Researcher: The target is an archaeal VapC9 PIN-like domain-containing protein, possibly just one domain of it: MGPSRADPMVSVLVDACGWVSLIDAGLNLDISLNEVVGMADLKITAGVKGELDALSETRGGLLLDLLYSRSEVIDSEHGHTDDALLALATQNRWPVLTVDRVLKKRLVESGCSYIEVTSGPSLRMVEA

The starting design is a 65-residue minibinder: QDRFRRQYLRERRRFPRRMRRRFRRYYRKFERYVEEEGMPPRQQEALFDQLLSTLLELFRRRNNQ

Backbone model:
Amino acid sequence: MGPSRADPMVSVLVDACGWVSLIDAGLNLDISLNEVVGMADLKITAGVKGELDALSETRGGLLLDLLYSRSEVIDSEHGHTDDALLALATQNRWPVLTVDRVLKKRLVESGCSYIEVTSGPSLRMVEA
Amino acid sequence: QDRFRRQYLRERRRFPRRMRRRFRRYYRKFERYVEEEGMPPRQQEALFDQLLSTLLELFRRRNNQ
């Protein structure tokens, strides 16, 4: 029996630092996310564009192209990226792919899950 | 280096002309990124696979629209 067509996709908010860490670790986004959440659809905020644009022209440009082309951009009234990610995660119960210690702490305090890059390398889901 | 260029030239045949321009742009960025970051070979392969997977998904979405 193959994968069920009824299995829901899990929406995942992607933080810029999480994306960079995943790529630098040599992981494939689709394969690694499937191992921890199954089928995923990707959500980003407008702030992630600015963070990736601030990297070098080559590094930021490629990483942005690869992520942006596959993600739904979700508008947020928050100017700061972390505030926007936290609000969206809290409102929708979406896990956040991030390696930022401060954001991870805020997510846990708000009862939200996050996905992090581990030394394996692999992804690890930390559930609320 | 020559292996990725040969693979890129082979794989781009699978795409229409408009997407070949996008593939070339991503591939040129890939070469510069790999050079600037000093990536180990396994990580280079993973990044190229991610690039190719992204383009194949974009192609499939266009064909379904």

How does it sit?

Modeller: All structures and binding outcomes here are computed predictions, with no experimental measurement behind them. The binder lays helices 2 and 3 across a mostly helical patch. Its Y26, Y33, L47, L51 and T54 cover a hydrophobic surface formed by target I23, L62, L63 and L66. Binder R25 and K29 form salt bridges with target D65, while binder Q50 rests against target W19 and hydrogen-bonds to the backbone of target L29. This design is our first reference, and any variant that beats the reference replaces it.

Researcher: What do the binder mutations Y26N and Q50F do?

Modeller: The variant scores far below the reference. It cannot be placed reliably, so its contacts are unknown. Asparagine lacks the ring that covered target D65 and L66, and phenylalanine's side chain cannot hydrogen-bond to target L29 as glutamine's can. Either could be responsible.

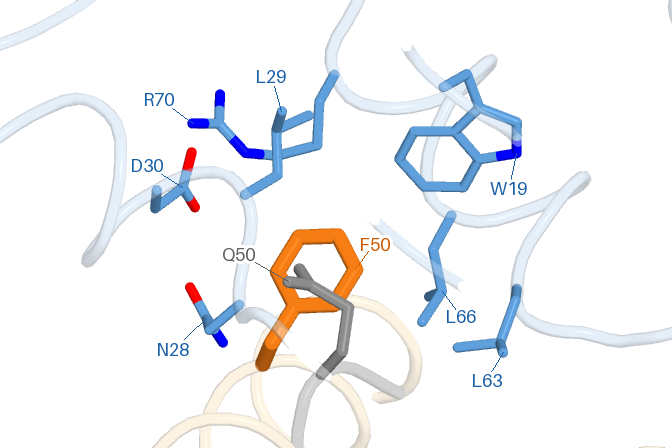
Q50F is shown among target W19, L29, D30 and their neighbours, with the old side chain gray, the new one orange and target residues blue. Dashes in these pictures mark polar contacts in a single prediction; the text follows the consensus of the predictions, so the two can differ.

Researcher: And R25Q with E37D?

Modeller: Predicted binding is weaker. Binder position 25 loses its salt bridge to target D65, and the shorter acid at 37 no longer grazes target R59. The binder also moves, taking its Y33 off target R59, L62 and L63, which may contribute.

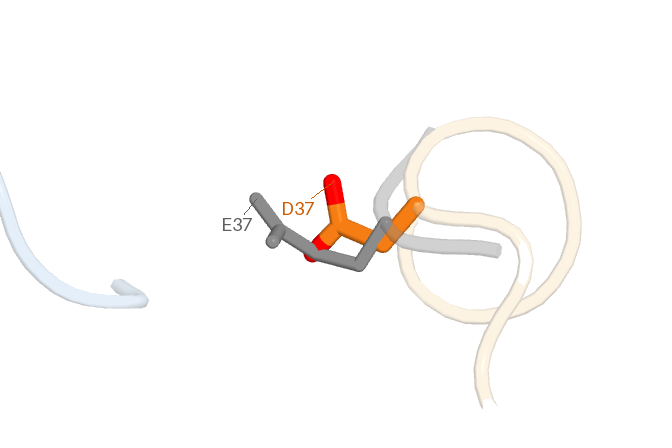
E37D is shown with the old binder overlaid on the new pose.

Researcher: How about E36R with L56E?

Modeller: This variant is predicted to bind more tightly and becomes the reference. Binder position 36 trades a hydrogen bond to target T58 for light contact with target T58, R59 and G60, while 56 stays off the interface. Binder Y33 gains a hydrogen bond to target R59, and binder Q50 settles against target L29, so the benefit may be indirect.

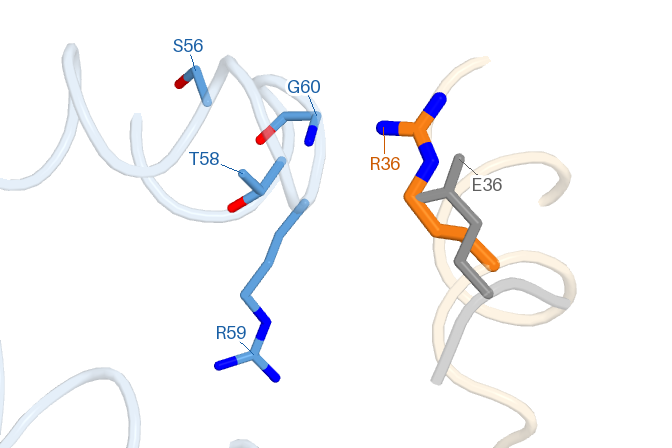
E36R is shown beside target T58, R59 and G60.

Researcher: What follows from R22Q and E57M?

Modeller: They give a poorer predicted binder. Binder position 22 loses a faint contact with target S69. Methionine at 57 lies against target R70 as glutamate did, but without the complementary charge. Binder Y26 and R61 also lose hydrogen bonds to the target backbone, and binder L51 leaves target L66, suggesting a wider loosening.

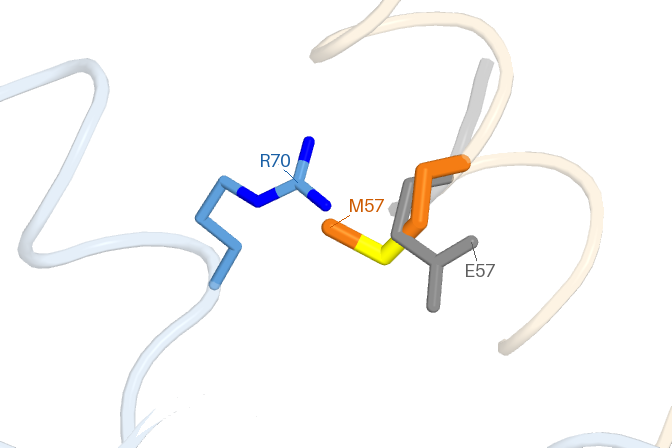
E57M is shown next to target R70.

Researcher: Where do T54S and R61D come out?

Modeller: Far below the reference. Serine keeps threonine's contact with target L66, adds a hydrogen bond to its backbone and meets target R70. Aspartate at 61 removes a like-charge pairing with target R70, but also loses arginine's packing and backbone hydrogen bond there. Binder S53 loses its bond to target N28 too. Arginine's reach may outweigh its awkward charge, or threonine's methyl group may matter.

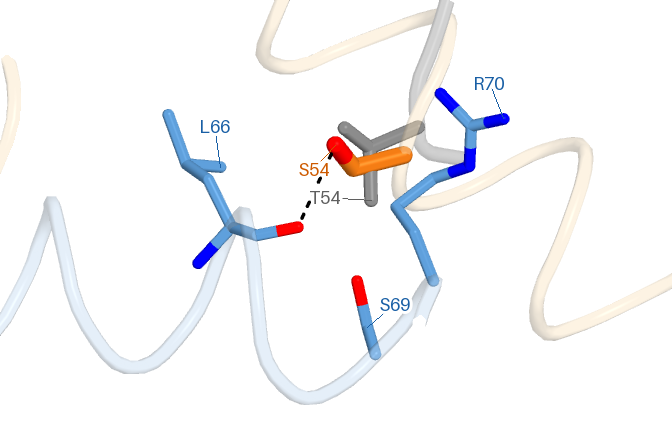
T54S is shown with target L66, S69 and R70.

Researcher: What about Y26T and R36L?

Modeller: Predicted binding is much weaker. Binder Y26 lay against target D65 and L66 and hydrogen-bonded to the D65 backbone, whereas threonine only skims that surface. Leucine at 36 retains just a glancing contact with target T58. Since arginine's contacts were already light, the missing ring seems the likelier cause.

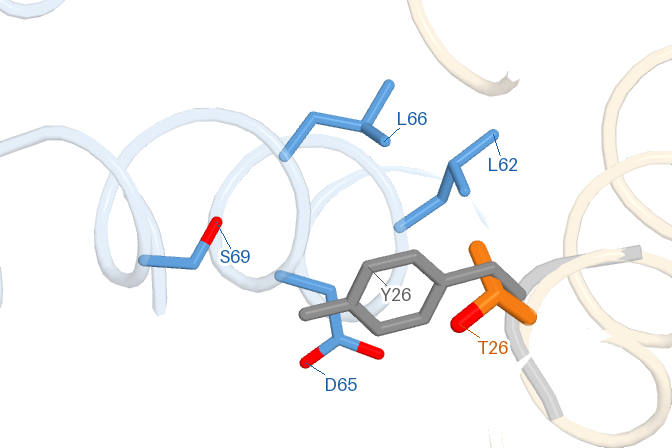
Y26T is shown facing target L62, D65, L66 and S69.

Researcher: And A46G together with E57F?

Modeller: That is a better predicted binder, so both mutations carry forward. Glycine has less contact with target G26 than alanine had, and phenylalanine takes over glutamate's place against target R70. An aromatic face can pair well with arginine, but neither mutation is tested alone. Binder Y26 and R61 lose their hydrogen bonds to the target backbone here too, so those bonds appear dispensable.

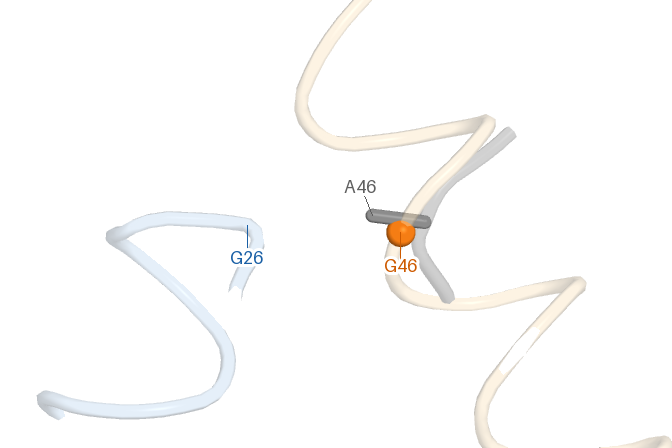
A46G is shown opposite target G26.

Researcher: How does the variant with M39N and R42Q fare?

Modeller: It is predicted to bind far more weakly. Binder position 39, in a loop, has no lasting target contact either way, and 42 loses only a slight touch on target P121. Yet the binder repositions, separating its Y26 from target D65 and its Y33 from target R59. Methionine might support the turn between the helices, though the contacts cannot establish that.

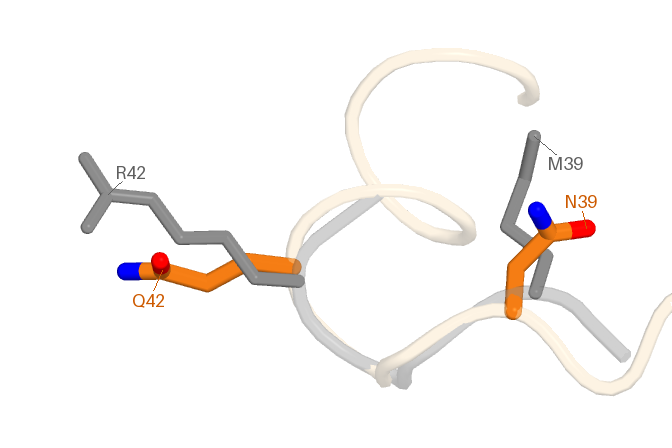
R42Q and M39N are shown with the old binder superimposed on the new pose.

Researcher: What happens with Y26F and M39L?

Modeller: The variant scores below the reference. Phenylalanine still covers target D65 and L66, and leucine stays clear of the target, as methionine did. Binder Q43 moves from target G26 to hydrogen-bond with the backbone of target D24. These contacts leave the decline unexplained; either the missing hydroxyl or the altered loop could matter.

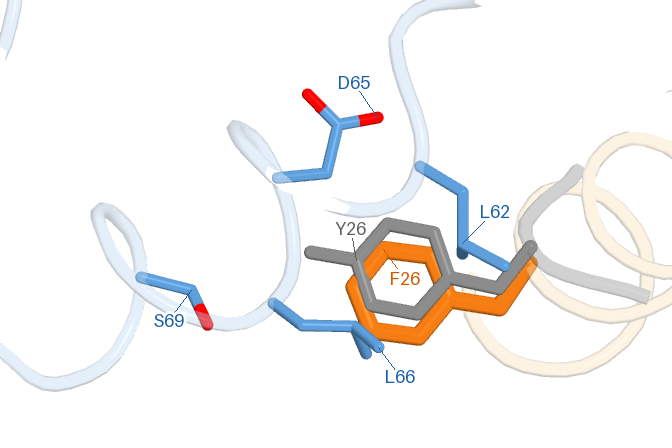
Y26F is shown alongside target L62, D65, L66 and S69.

Researcher: And Q43L with S53Y?

Modeller: The pair weakens predicted binding. Binder position 43 switches from target G26 to D24 and A25. At 53, serine's hydrogen bond to target N28 gives way to a ring against target D30 and I31, while binder Q50 gains a bond to target D30. A small polar residue may suit this edge better than a bulky one.

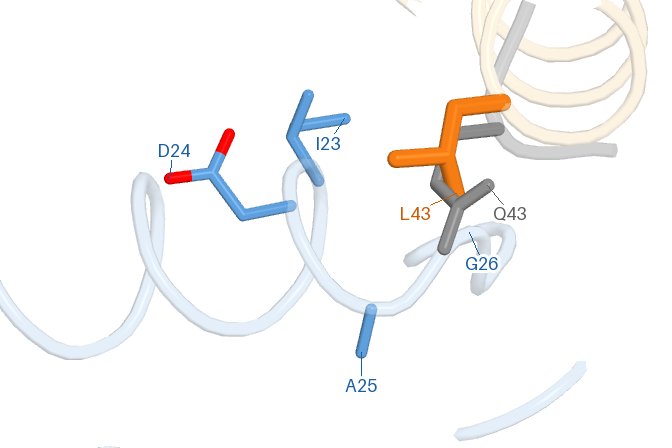
Q43L is shown near target I23, D24, A25 and G26.

Researcher: What is the effect of T54G and F57Y?

Modeller: The result is a much poorer predicted binder, with no dependable placement on the target. In the reference, binder T54 meets target L66 and binder F57 meets target R70. Tyrosine adds only a hydroxyl, while glycine removes a packing side chain and can destabilize a helix, so I suspect T54G more.

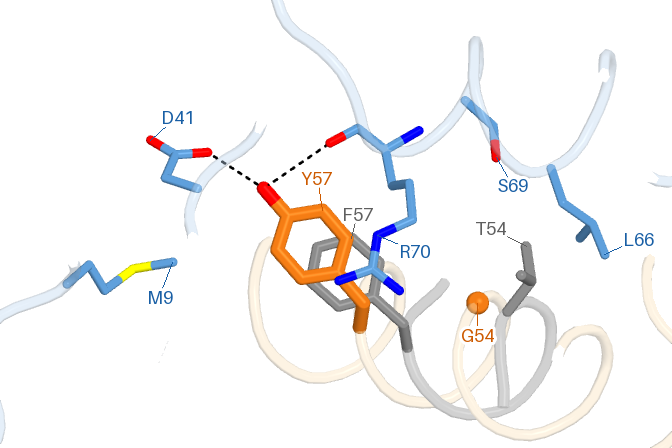
F57Y and T54G are shown with target residues including L66, S69 and R70.

Researcher: How do R36T and Q43V compare?

Modeller: Predicted binding is about unchanged, and the reference stays. Threonine gives up arginine's contact with target R59, and valine sits against target D24 instead of G26. Both binder positions seem tolerant, unless opposing effects cancel.

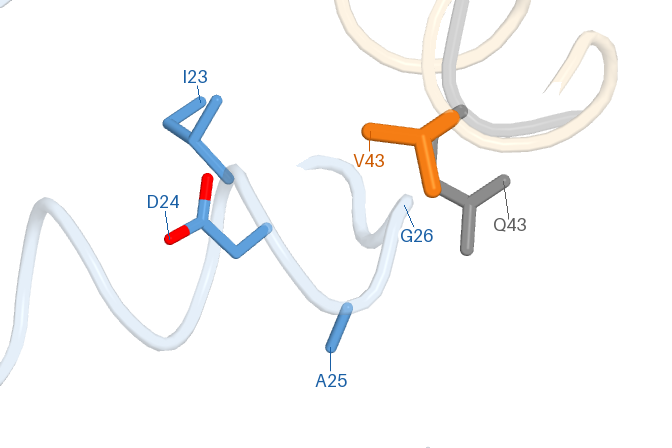
Q43V is shown beside target I23, D24, A25 and G26.

Researcher: What about P40S with L51V?

Modeller: Predicted binding is stronger, making this the new reference. Binder loop position 40 remains off the target, and valine at 51 keeps leucine's contact with target L66. Binder Y26 now reaches target L62, and binder Q43 leaves target G26 to lie against D24 and bond to its backbone. A freer loop or a smaller side chain may let the helices seat better.

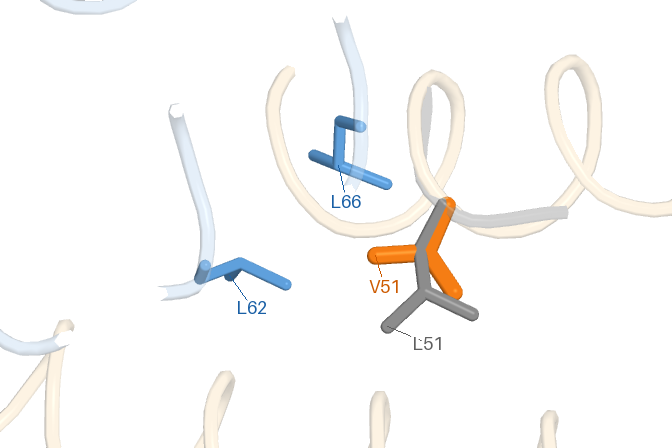
L51V is shown with target L62 and L66.

Researcher: And E37A with F57I?

Modeller: The variant scores roughly level with the reference and is not kept. Alanine still touches target R59 but loses glutamate's salt bridge, and position 57 turns from target R70 to D30. Binder Y33 and V51 gain contact with target L62, perhaps compensating. Neither that salt bridge nor the ring looks essential.

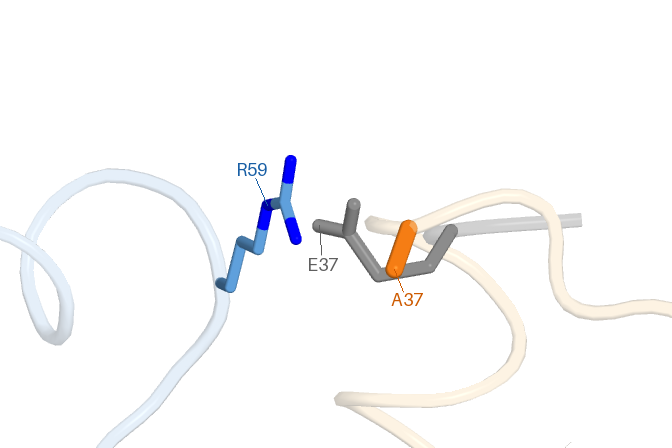
E37A is shown next to target R59.

Researcher: What do K29G and E31L change?

Modeller: Predicted binding hardly differs, so the reference stands. Glycine loses lysine's salt bridge to target D65 and most of its contact with target L62, while binder position 31 stays outside the interface. Binder R25 picks up a salt bridge with target D65, plausibly standing in for the lysine.

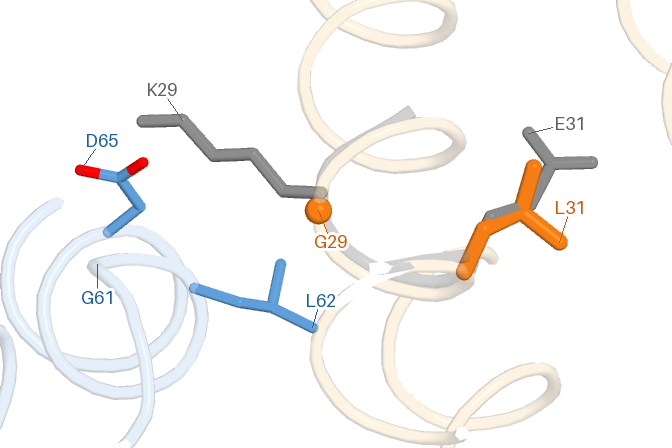
K29G and E31L are shown with target G61, L62 and D65.

Researcher: How about F30M and L47T?

Modeller: This variant is predicted to bind much more weakly. Methionine at 30 makes fuller contact with target L62 than phenylalanine did. However, binder L47 nestled against target I23 and L62, whereas the smaller, more polar threonine only brushes target L62 and L63. The binder slides, its S53 and T54 bonding to target D30 as helix 2 loses contacts with target R59, L63 and D65. That suggests a lost hydrophobic anchor, though F30M may share the blame.

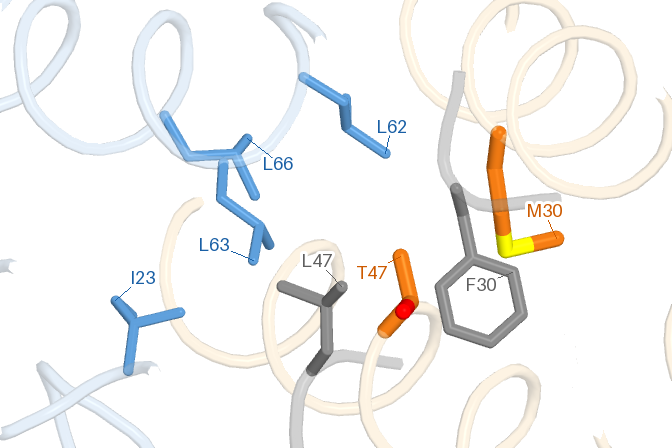
L47T and F30M are shown among target I23, L62, L63 and L66.

Researcher: Which design is best overall?

Modeller: The one carrying E36R, P40S, A46G, L51V, L56E and E57F. It scores far above the start, and its interface is predicted with confidence.

Its sequence is: QDRFRRQYLRERRRFPRRMRRRFRRYYRKFERYVEREGMSPRQQEGLFDQVLSTLEFLFRRRNNQ

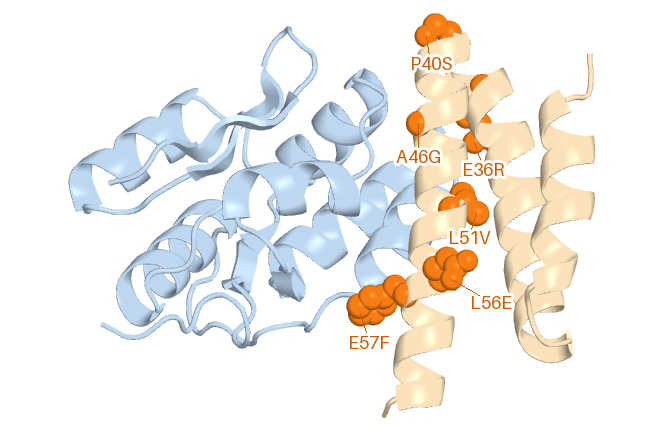
The final complex is shown with the target pale blue, the binder pale orange and side chains that differ from the start as orange spheres.

Researcher: So what does this target want from a binder?

Modeller: Because the mutations come in pairs, preferences at single positions are inferred. The predictions favor covering target I23, L62, L63 and L66 with tyrosines at binder positions 26 and 33, leucine at 47, an aliphatic residue such as valine at 51, and threonine at 54. Around that core, they favor glutamine at 50 and serine at 53 for hydrogen bonds to target N28, L29 and D30, and a positive side chain at 25 or 29 facing target D65. Binder positions 36, 37, 43 and 57 accept some variety.

The changes to avoid are those accompanying the largest predicted losses: shrinking binder position 26 or 54, making 47 small and polar, putting phenylalanine at 50 or aspartate at 61, and replacing M39 and R42 together with neutral polar residues.